# Side-chain replacements in a minibinder for a mycobacterial DUF4440 protein

The target is a DUF4440 domain-containing protein from Mycobacterium.

Target sequence: MALIIPATKERDDDGWADYVEPIVLTPAQAADLAPGNADPAAAVVGFYAALMRGDDLTGQLLWPDDNIIIDKLETLRGWTFHRLEVLAVRLRGQSKATIRVAVEIEVDGKRDGGTDEVKLQRDGDGGPWRIERPPT

Starting binder sequence: SEEAVIARPAADPGFRRRFRAYFDYLEPVIYAASDNGEEPDPDDRAALKAVYRTWMLYKYRYGGEQ

Predicted starting complex, target first:
Amino acid sequence: MALIIPATKERDDDGWADYVEPIVLTPAQAADLAPGNADPAAAVVGFYAALMRGDDLTGQLLWPDDNIIIDKLETLRGWTFHRLEVLAVRLRGQSKATIRVAVEIEVDGKRDGGTDEVKLQRDGDGGPWRIERPPT
Amino acid sequence: SEEAVIARPAADPGFRRRFRAYFDYLEPVIYAASDNGEEPDPDDRAALKAVYRTWMLYKYRYGGEQ
Repeated sequence: MALIIPATKERDDDGWADYVEPIVLTPAQAADLAPGNADPAAAVVGFYAALMRGDDLTGQLLWPDDNIIIDKLETLRGWTFHRLEVLAVRLRGQSKATIRVAVEIEVDGKRDGGTDEVKLQRDGDGGPWRIERPPT
Repeated sequence: SEEAVIARPAADPGFRRRFRAYFDYLEPVIYAASDNGEEPDPDDRAALKAVYRTWMLYKYRYGGEQ
């Protein structure tokens, strides 16, 4: 199943471009989704889809063997992610991006949620986008 | 406790900044052993994972993007 990335609106003064409609991901959609990593939003959807499925995250990460990253992921894997919305993107040159998301989660039976920013990098133009680190 | 931290509302301005700064200070200290191929102290790793969780839930409640 391929993911379709909507167009963005005009960039604001801080470089953020809102998607004309949010990219929505639920656990039901994550079960059959293969978004790829050619676009930074697709890479972020892939990361959260793997979290929703309980899958290995190594392919989603720039530094999968970093102990800091491993420990943050262990925390996130203990959560239930009910919904992701990809809201906006900020590009810096050809190799760095930040994606703004909103998440709905459940931790110890309690619903919670908020916004996060996810940083990504790729090697040069045309390389696959990888998550630099989990949200902090 | 985690509930006490999360319940710290806007009545303590700057708490978010101080909490994040303390977390950012601890992280490199605890993981410094990895720079030399050594294992960080597992009790310290467990403690920092708990702090990370508390920070993330606090951020969602009081410091998420506007």

All structures and changes in binding described here come from prediction, not measurement.

## 1. Tyr31Leu, Met56Lys and Tyr60Leu

For this candidate, predicted binding strength falls sharply, and no reliable complex emerges. The binder's Tyr60 normally lies against target Trp79, Val103 and Ile105 and hydrogen-bonds to Asp116. Leucine cannot make that bond, and Met56Lys brings charge toward the same greasy patch. Either could hurt, as could losing Tyr31's hydrogen bond to target Asp71.

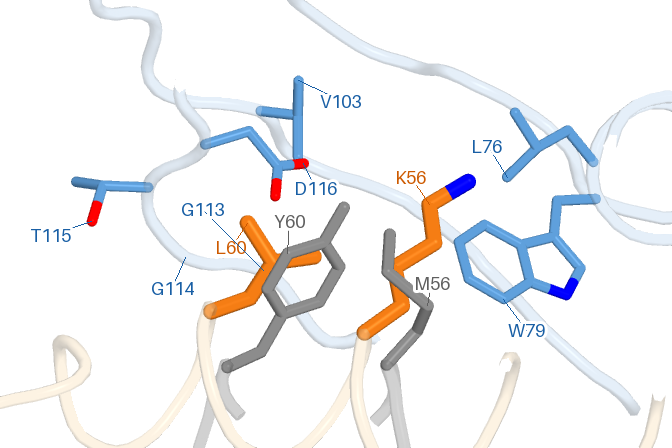
Tyr60Leu and Met56Lys are overlaid on the earlier pose, with old side chains gray, new ones orange and target residues, including Trp79 and Asp116, blue. Here and below, any dashes link polar atoms that lie close in one sampled model; the discussion ignores those that don't recur across predictions.

## 2. Tyr52Trp

Modelling Tyr52Trp suggests poorer binding than the starting design. The tyrosine touches target Lys72, Thr75, Leu76 and Thr136 and hydrogen-bonds to the Pro135 backbone. Tryptophan keeps only the Lys72 contact, so the larger ring seems to sit poorly in this candidate.

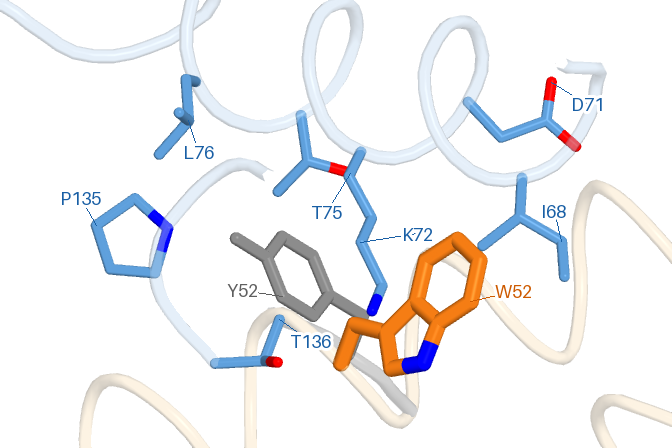
Tyr52Trp is shown with target Lys72, Thr75, Leu76 and Pro135.

## 3. Glu27Ala and Tyr52Leu

According to the prediction, this candidate binds far worse than the starting design, and its placement is uncertain. Alanine cannot form Glu27's salt bridge to target Lys72, and leucine lacks the ring that Tyr52 sets against that lysine. Both losses may contribute.

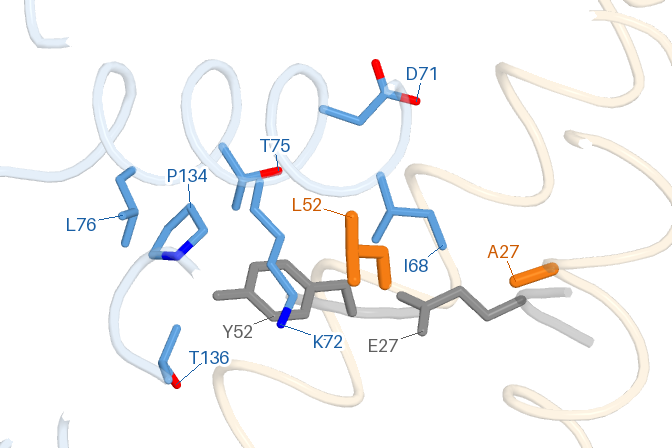
Tyr52Leu and Glu27Ala appear with target Ile68, Lys72 and Leu76.

## 4. Pro28Ala

With Pro28Ala, predicted binding strength grows, making this the best design so far. Neither residue steadily touches the target, but proline disrupts helices, so alanine may let the binder's second helix settle. Nearby, binder Ile30 gains contact with target Ile68, and binder Tyr31 shifts its hydrogen bond from target Asp71 to Asp66.

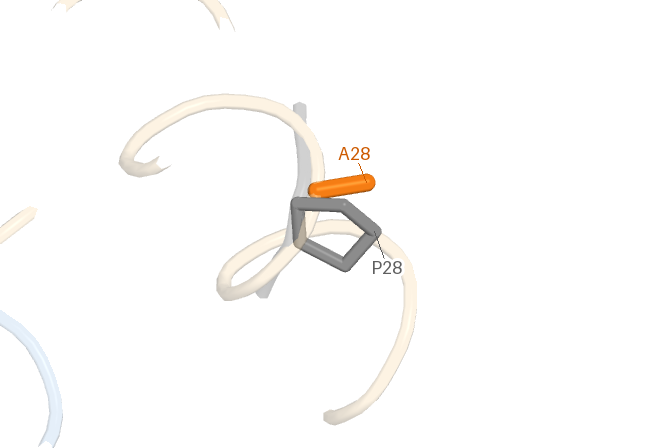
Pro28Ala is shown with no target residue close enough to draw.

## 5. Arg53Ala, Met56Trp and Tyr60Asn

Modelling these replacements suggests much poorer binding. The binder's Trp56 reaches target Val103, Ile105 and Asp116, which Asn60 abandons, while Ala53 loses the salt bridge to target Asp108. The new tryptophan contacts apparently cannot offset the combined disruption.

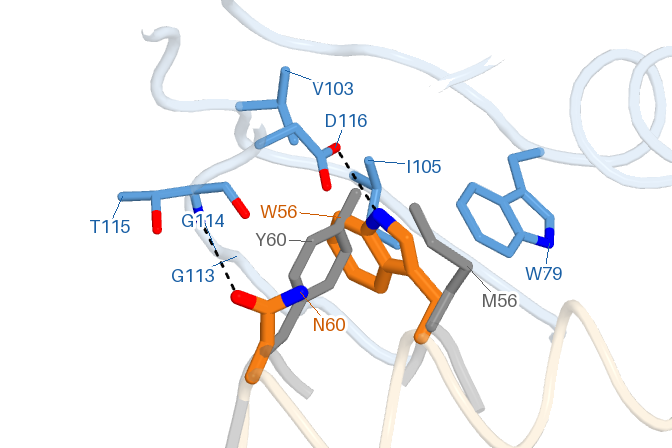
Tyr60Asn and Met56Trp appear with target Trp79, Val103, Ile105 and Asp116.

## 6. Arg45Val and Tyr60Glu

This candidate is predicted to bind far worse than the best design so far, with no dependable arrangement on the target. Valine cannot reproduce Arg45's hydrogen bonds to target Asn67 or its salt bridge to Asp71. Binder Glu60 would put negative charge beside a hydrophobic patch and target Asp116, probably another penalty.

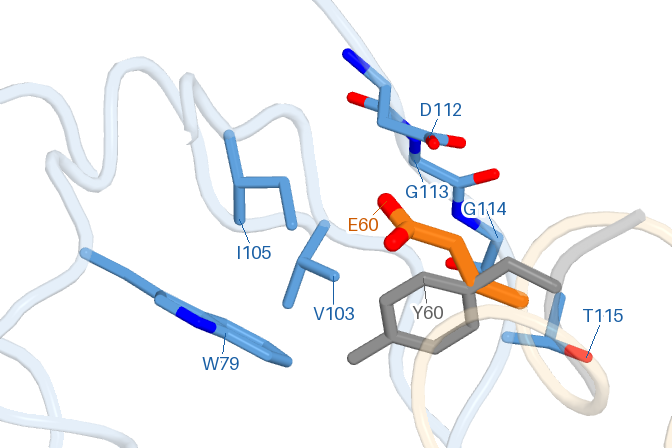
Tyr60Glu is overlaid on the earlier pose near target Trp79, Val103 and Ile105.

## 7. Tyr31Gln, Tyr52Glu and Arg61Ala

For this combination, computed binding strength shrinks greatly, leaving no trustworthy structure. The binder's Arg61 only grazes the target beforehand, so a likelier cause is swapping the ring against target Leu76 for charged Glu52, though the replacements are not separated.

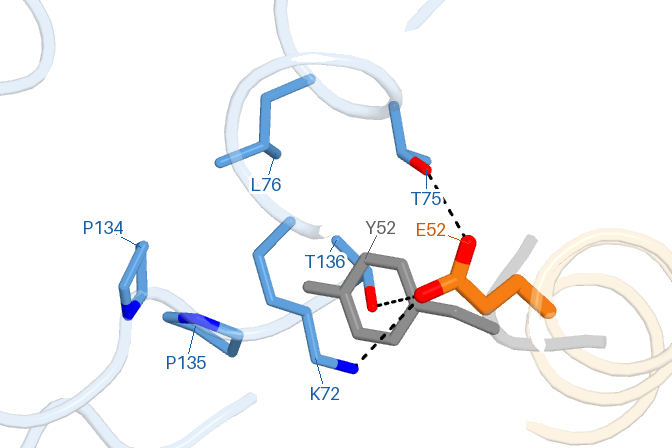
Tyr52Glu is shown with target Lys72, Leu76 and Pro135.

## 8. Ala7Glu, Tyr31Arg and Leu48Phe

Modelling this candidate suggests better binding, and all three replacements are carried forward. Binder Arg31 forms a salt bridge with target Asp66 in place of a hydrogen bond. The larger Phe48 keeps leucine's contacts with target Ile68 and Asp71 and also reaches Lys72, which loses its salt bridge to binder Glu27. Binder Glu7 makes no steady contact. Charge pairing and fuller packing are both plausible contributors.

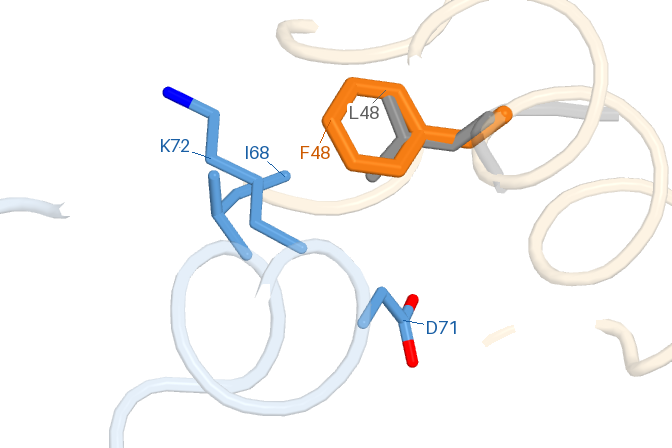
Leu48Phe appears with target Ile68, Asp71 and Lys72.

## 9. Glu27Val, Phe48Glu and Arg53His

According to the prediction, this candidate binds far worse than the best design so far and cannot be placed reliably. Binder Glu48 would bring an acid toward target Ile68 and Asp71, while the shorter, mostly neutral His53 is unlikely to preserve the salt bridge to target Asp108.

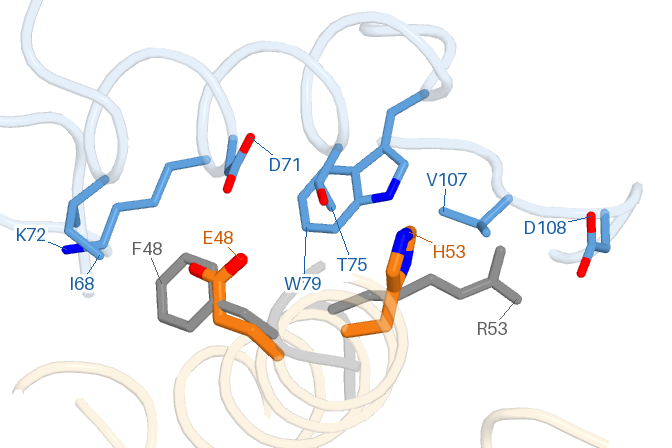
Phe48Glu and Arg53His are overlaid on the earlier pose near target Ile68, Asp71 and Asp108.

## 10. Phe23Leu and Tyr52Trp

For this pair, predicted binding strength stays about the same, and neither replacement is kept. Binder Leu23 loses contact with target Thr136. Tryptophan now holds target Lys72, Thr75 and Leu76, though without the Pro135 hydrogen bond. Compared with candidate 2, this suggests that its fit depends on the surrounding binder residues.

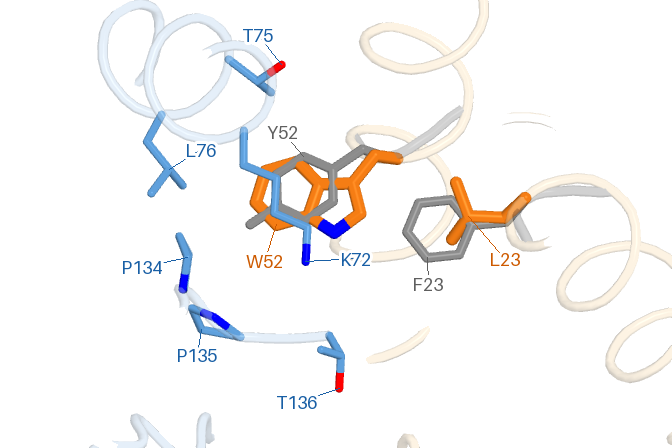
Tyr52Trp and Phe23Leu appear with target Lys72, Leu76 and Thr136.

## 11. Arg45Glu and Tyr52Phe

Modelling these replacements suggests poorer binding. Binder Glu45 loses the hydrogen bond to target Asn67 and faces Asp71 with a like charge. Binder Phe52 preserves the ring contacts but cannot hydrogen-bond to target Pro135. Repulsion and the lost bonds may share the blame.

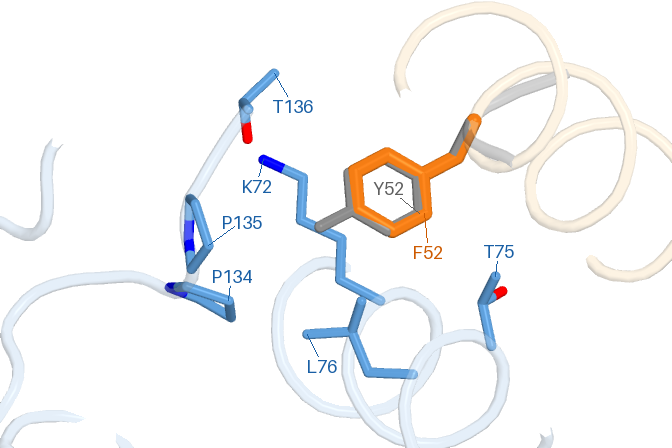
Tyr52Phe is shown with target Lys72, Thr75, Leu76 and Pro135.

## 12. Ser34Thr, Lys49Glu and Leu57Tyr

This candidate is expected to bind far worse than the best design so far. Binder Thr34 retains the hydrogen bond to target Asn67, making the other replacements likelier causes. Lys49Glu trades a salt bridge with target Glu74 for a like charge near Asp71, and Leu57Tyr loses contact with target Trp79.

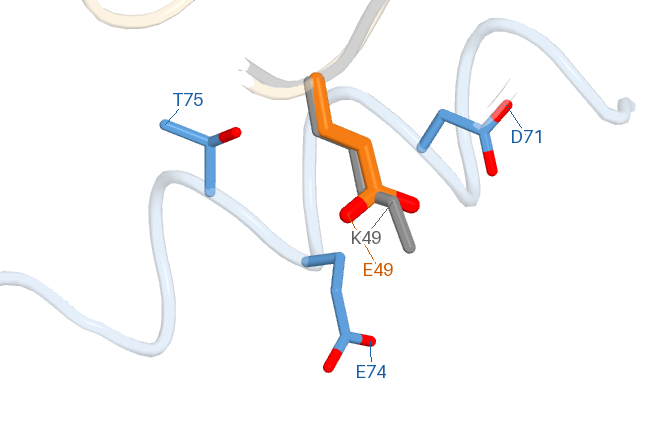
Lys49Glu appears with target Asp71, Glu74 and Thr75.

## 13. Phe23Leu and Lys49Ala

With these replacements, computed binding strength persists at about the same level, and the best design so far stands. Binder Leu23 only brushes target Thr136. Binder Ala49 loses the salt bridge to target Glu74 but keeps a backbone hydrogen bond to Thr75. That bridge seems dispensable, so its loss alone probably does not explain candidate 12.

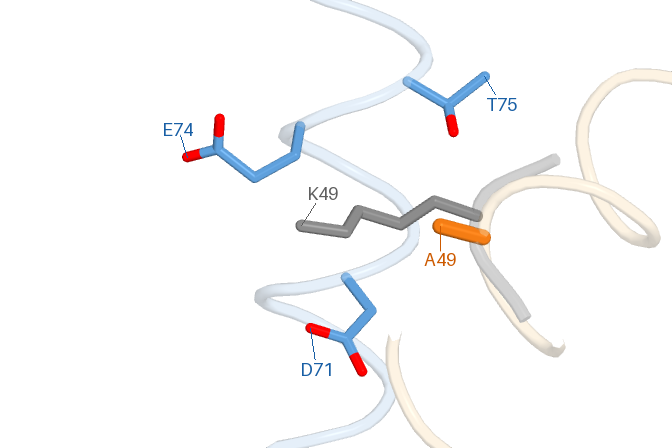
Lys49Ala is shown with target Asp71, Glu74 and Thr75.

## 14. Pro9Ile and Tyr52Trp

Modelling this pair suggests better binding, and both replacements are kept. Here binder Trp52 lies against target Lys72, Thr75 and Leu76 and also preserves the hydrogen bond to the Pro135 backbone, missing in candidates 2 and 10. Binder Ile9 has no steady target contact, but removing proline may stabilize the first helix. The contacts alone do not explain the gain.

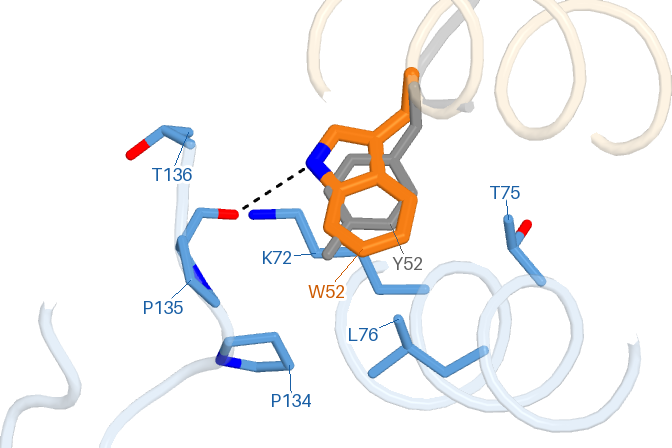
Tyr52Trp appears with target Lys72, Thr75, Leu76 and Pro135.

## 15. Glu27Lys and Arg45Ser

According to the prediction, this candidate binds far worse than the best design so far, with no convincing bound structure. Serine cannot replace Arg45's salt bridge to target Asp71, and binder Lys27 may repel target Lys72.

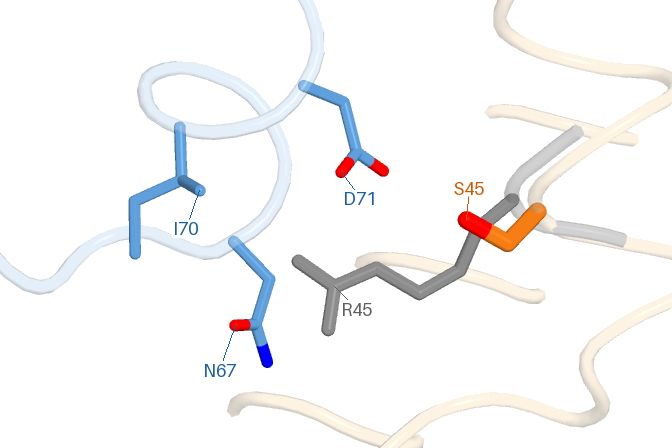
Arg45Ser is overlaid on the earlier pose near target Asn67, Ile70 and Asp71.

## 16. Glu3Asp, Ser34Phe and Lys49Ile

For this candidate, predicted binding strength drops steeply. Binder Asp3 keeps the salt bridge to target Lys110, while Ile49 loses the apparently dispensable one to target Glu74. Binder positions 34 and 45 both lose their hydrogen bonds to target Asn67, suggesting that phenylalanine crowds this polar site, though its effect is not isolated.

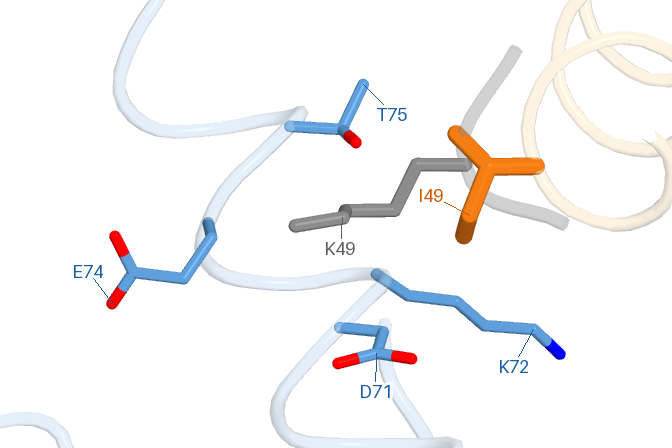
Lys49Ile is shown with target Asp71, Lys72 and Glu74.

## What this target wants from a binder

The best design overall is candidate 14, carrying Ala7Glu, Pro9Ile, Pro28Ala, Tyr31Arg, Leu48Phe and Tyr52Trp. It is predicted to bind far better than the start, with a confidently modelled interface.

Final binder sequence: SEEAVIERIAADPGFRRRFRAYFDYLEAVIRAASDNGEEPDPDDRAAFKAVWRTWMLYKYRYGGEQ

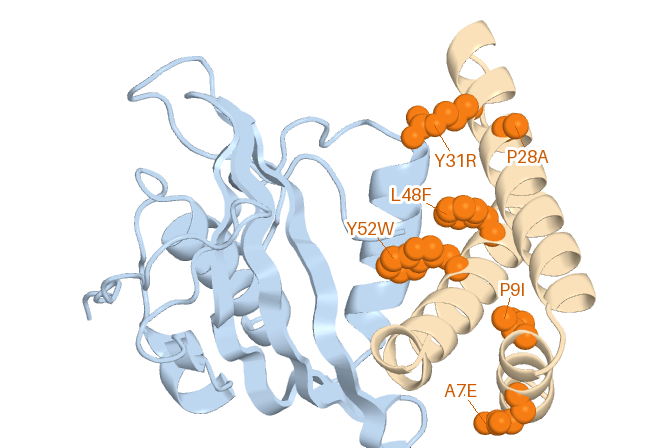
The final complex shows the target in pale blue and the binder in pale orange, with side chains that differ from the start as orange spheres.

The predictions favor aromatic side chains along the binder's third helix: Phe48 against target Ile68 and Lys72, Trp52 or Tyr52 against target Leu76, and Tyr60 against target Trp79, Val103 and Ile105. At positions 52 and 60, the favored rings also hydrogen-bond to target Pro135 and Asp116, respectively, although tryptophan's fit depends on context.

Around these rings, the predictions favor binder arginines at 31, 45 and 53, facing target Asp66, Asp71 and Asp108, and a small polar residue at 34 for target Asn67. Binder positions 23 and 49 appear to tolerate smaller side chains.

They argue against proline at binder position 28, acids at 45, 48, 49, 52 or 60, and losing the rings at 52 or 60. Apart from the proline, these warnings are inferred from replacements made together, so each position's share remains uncertain.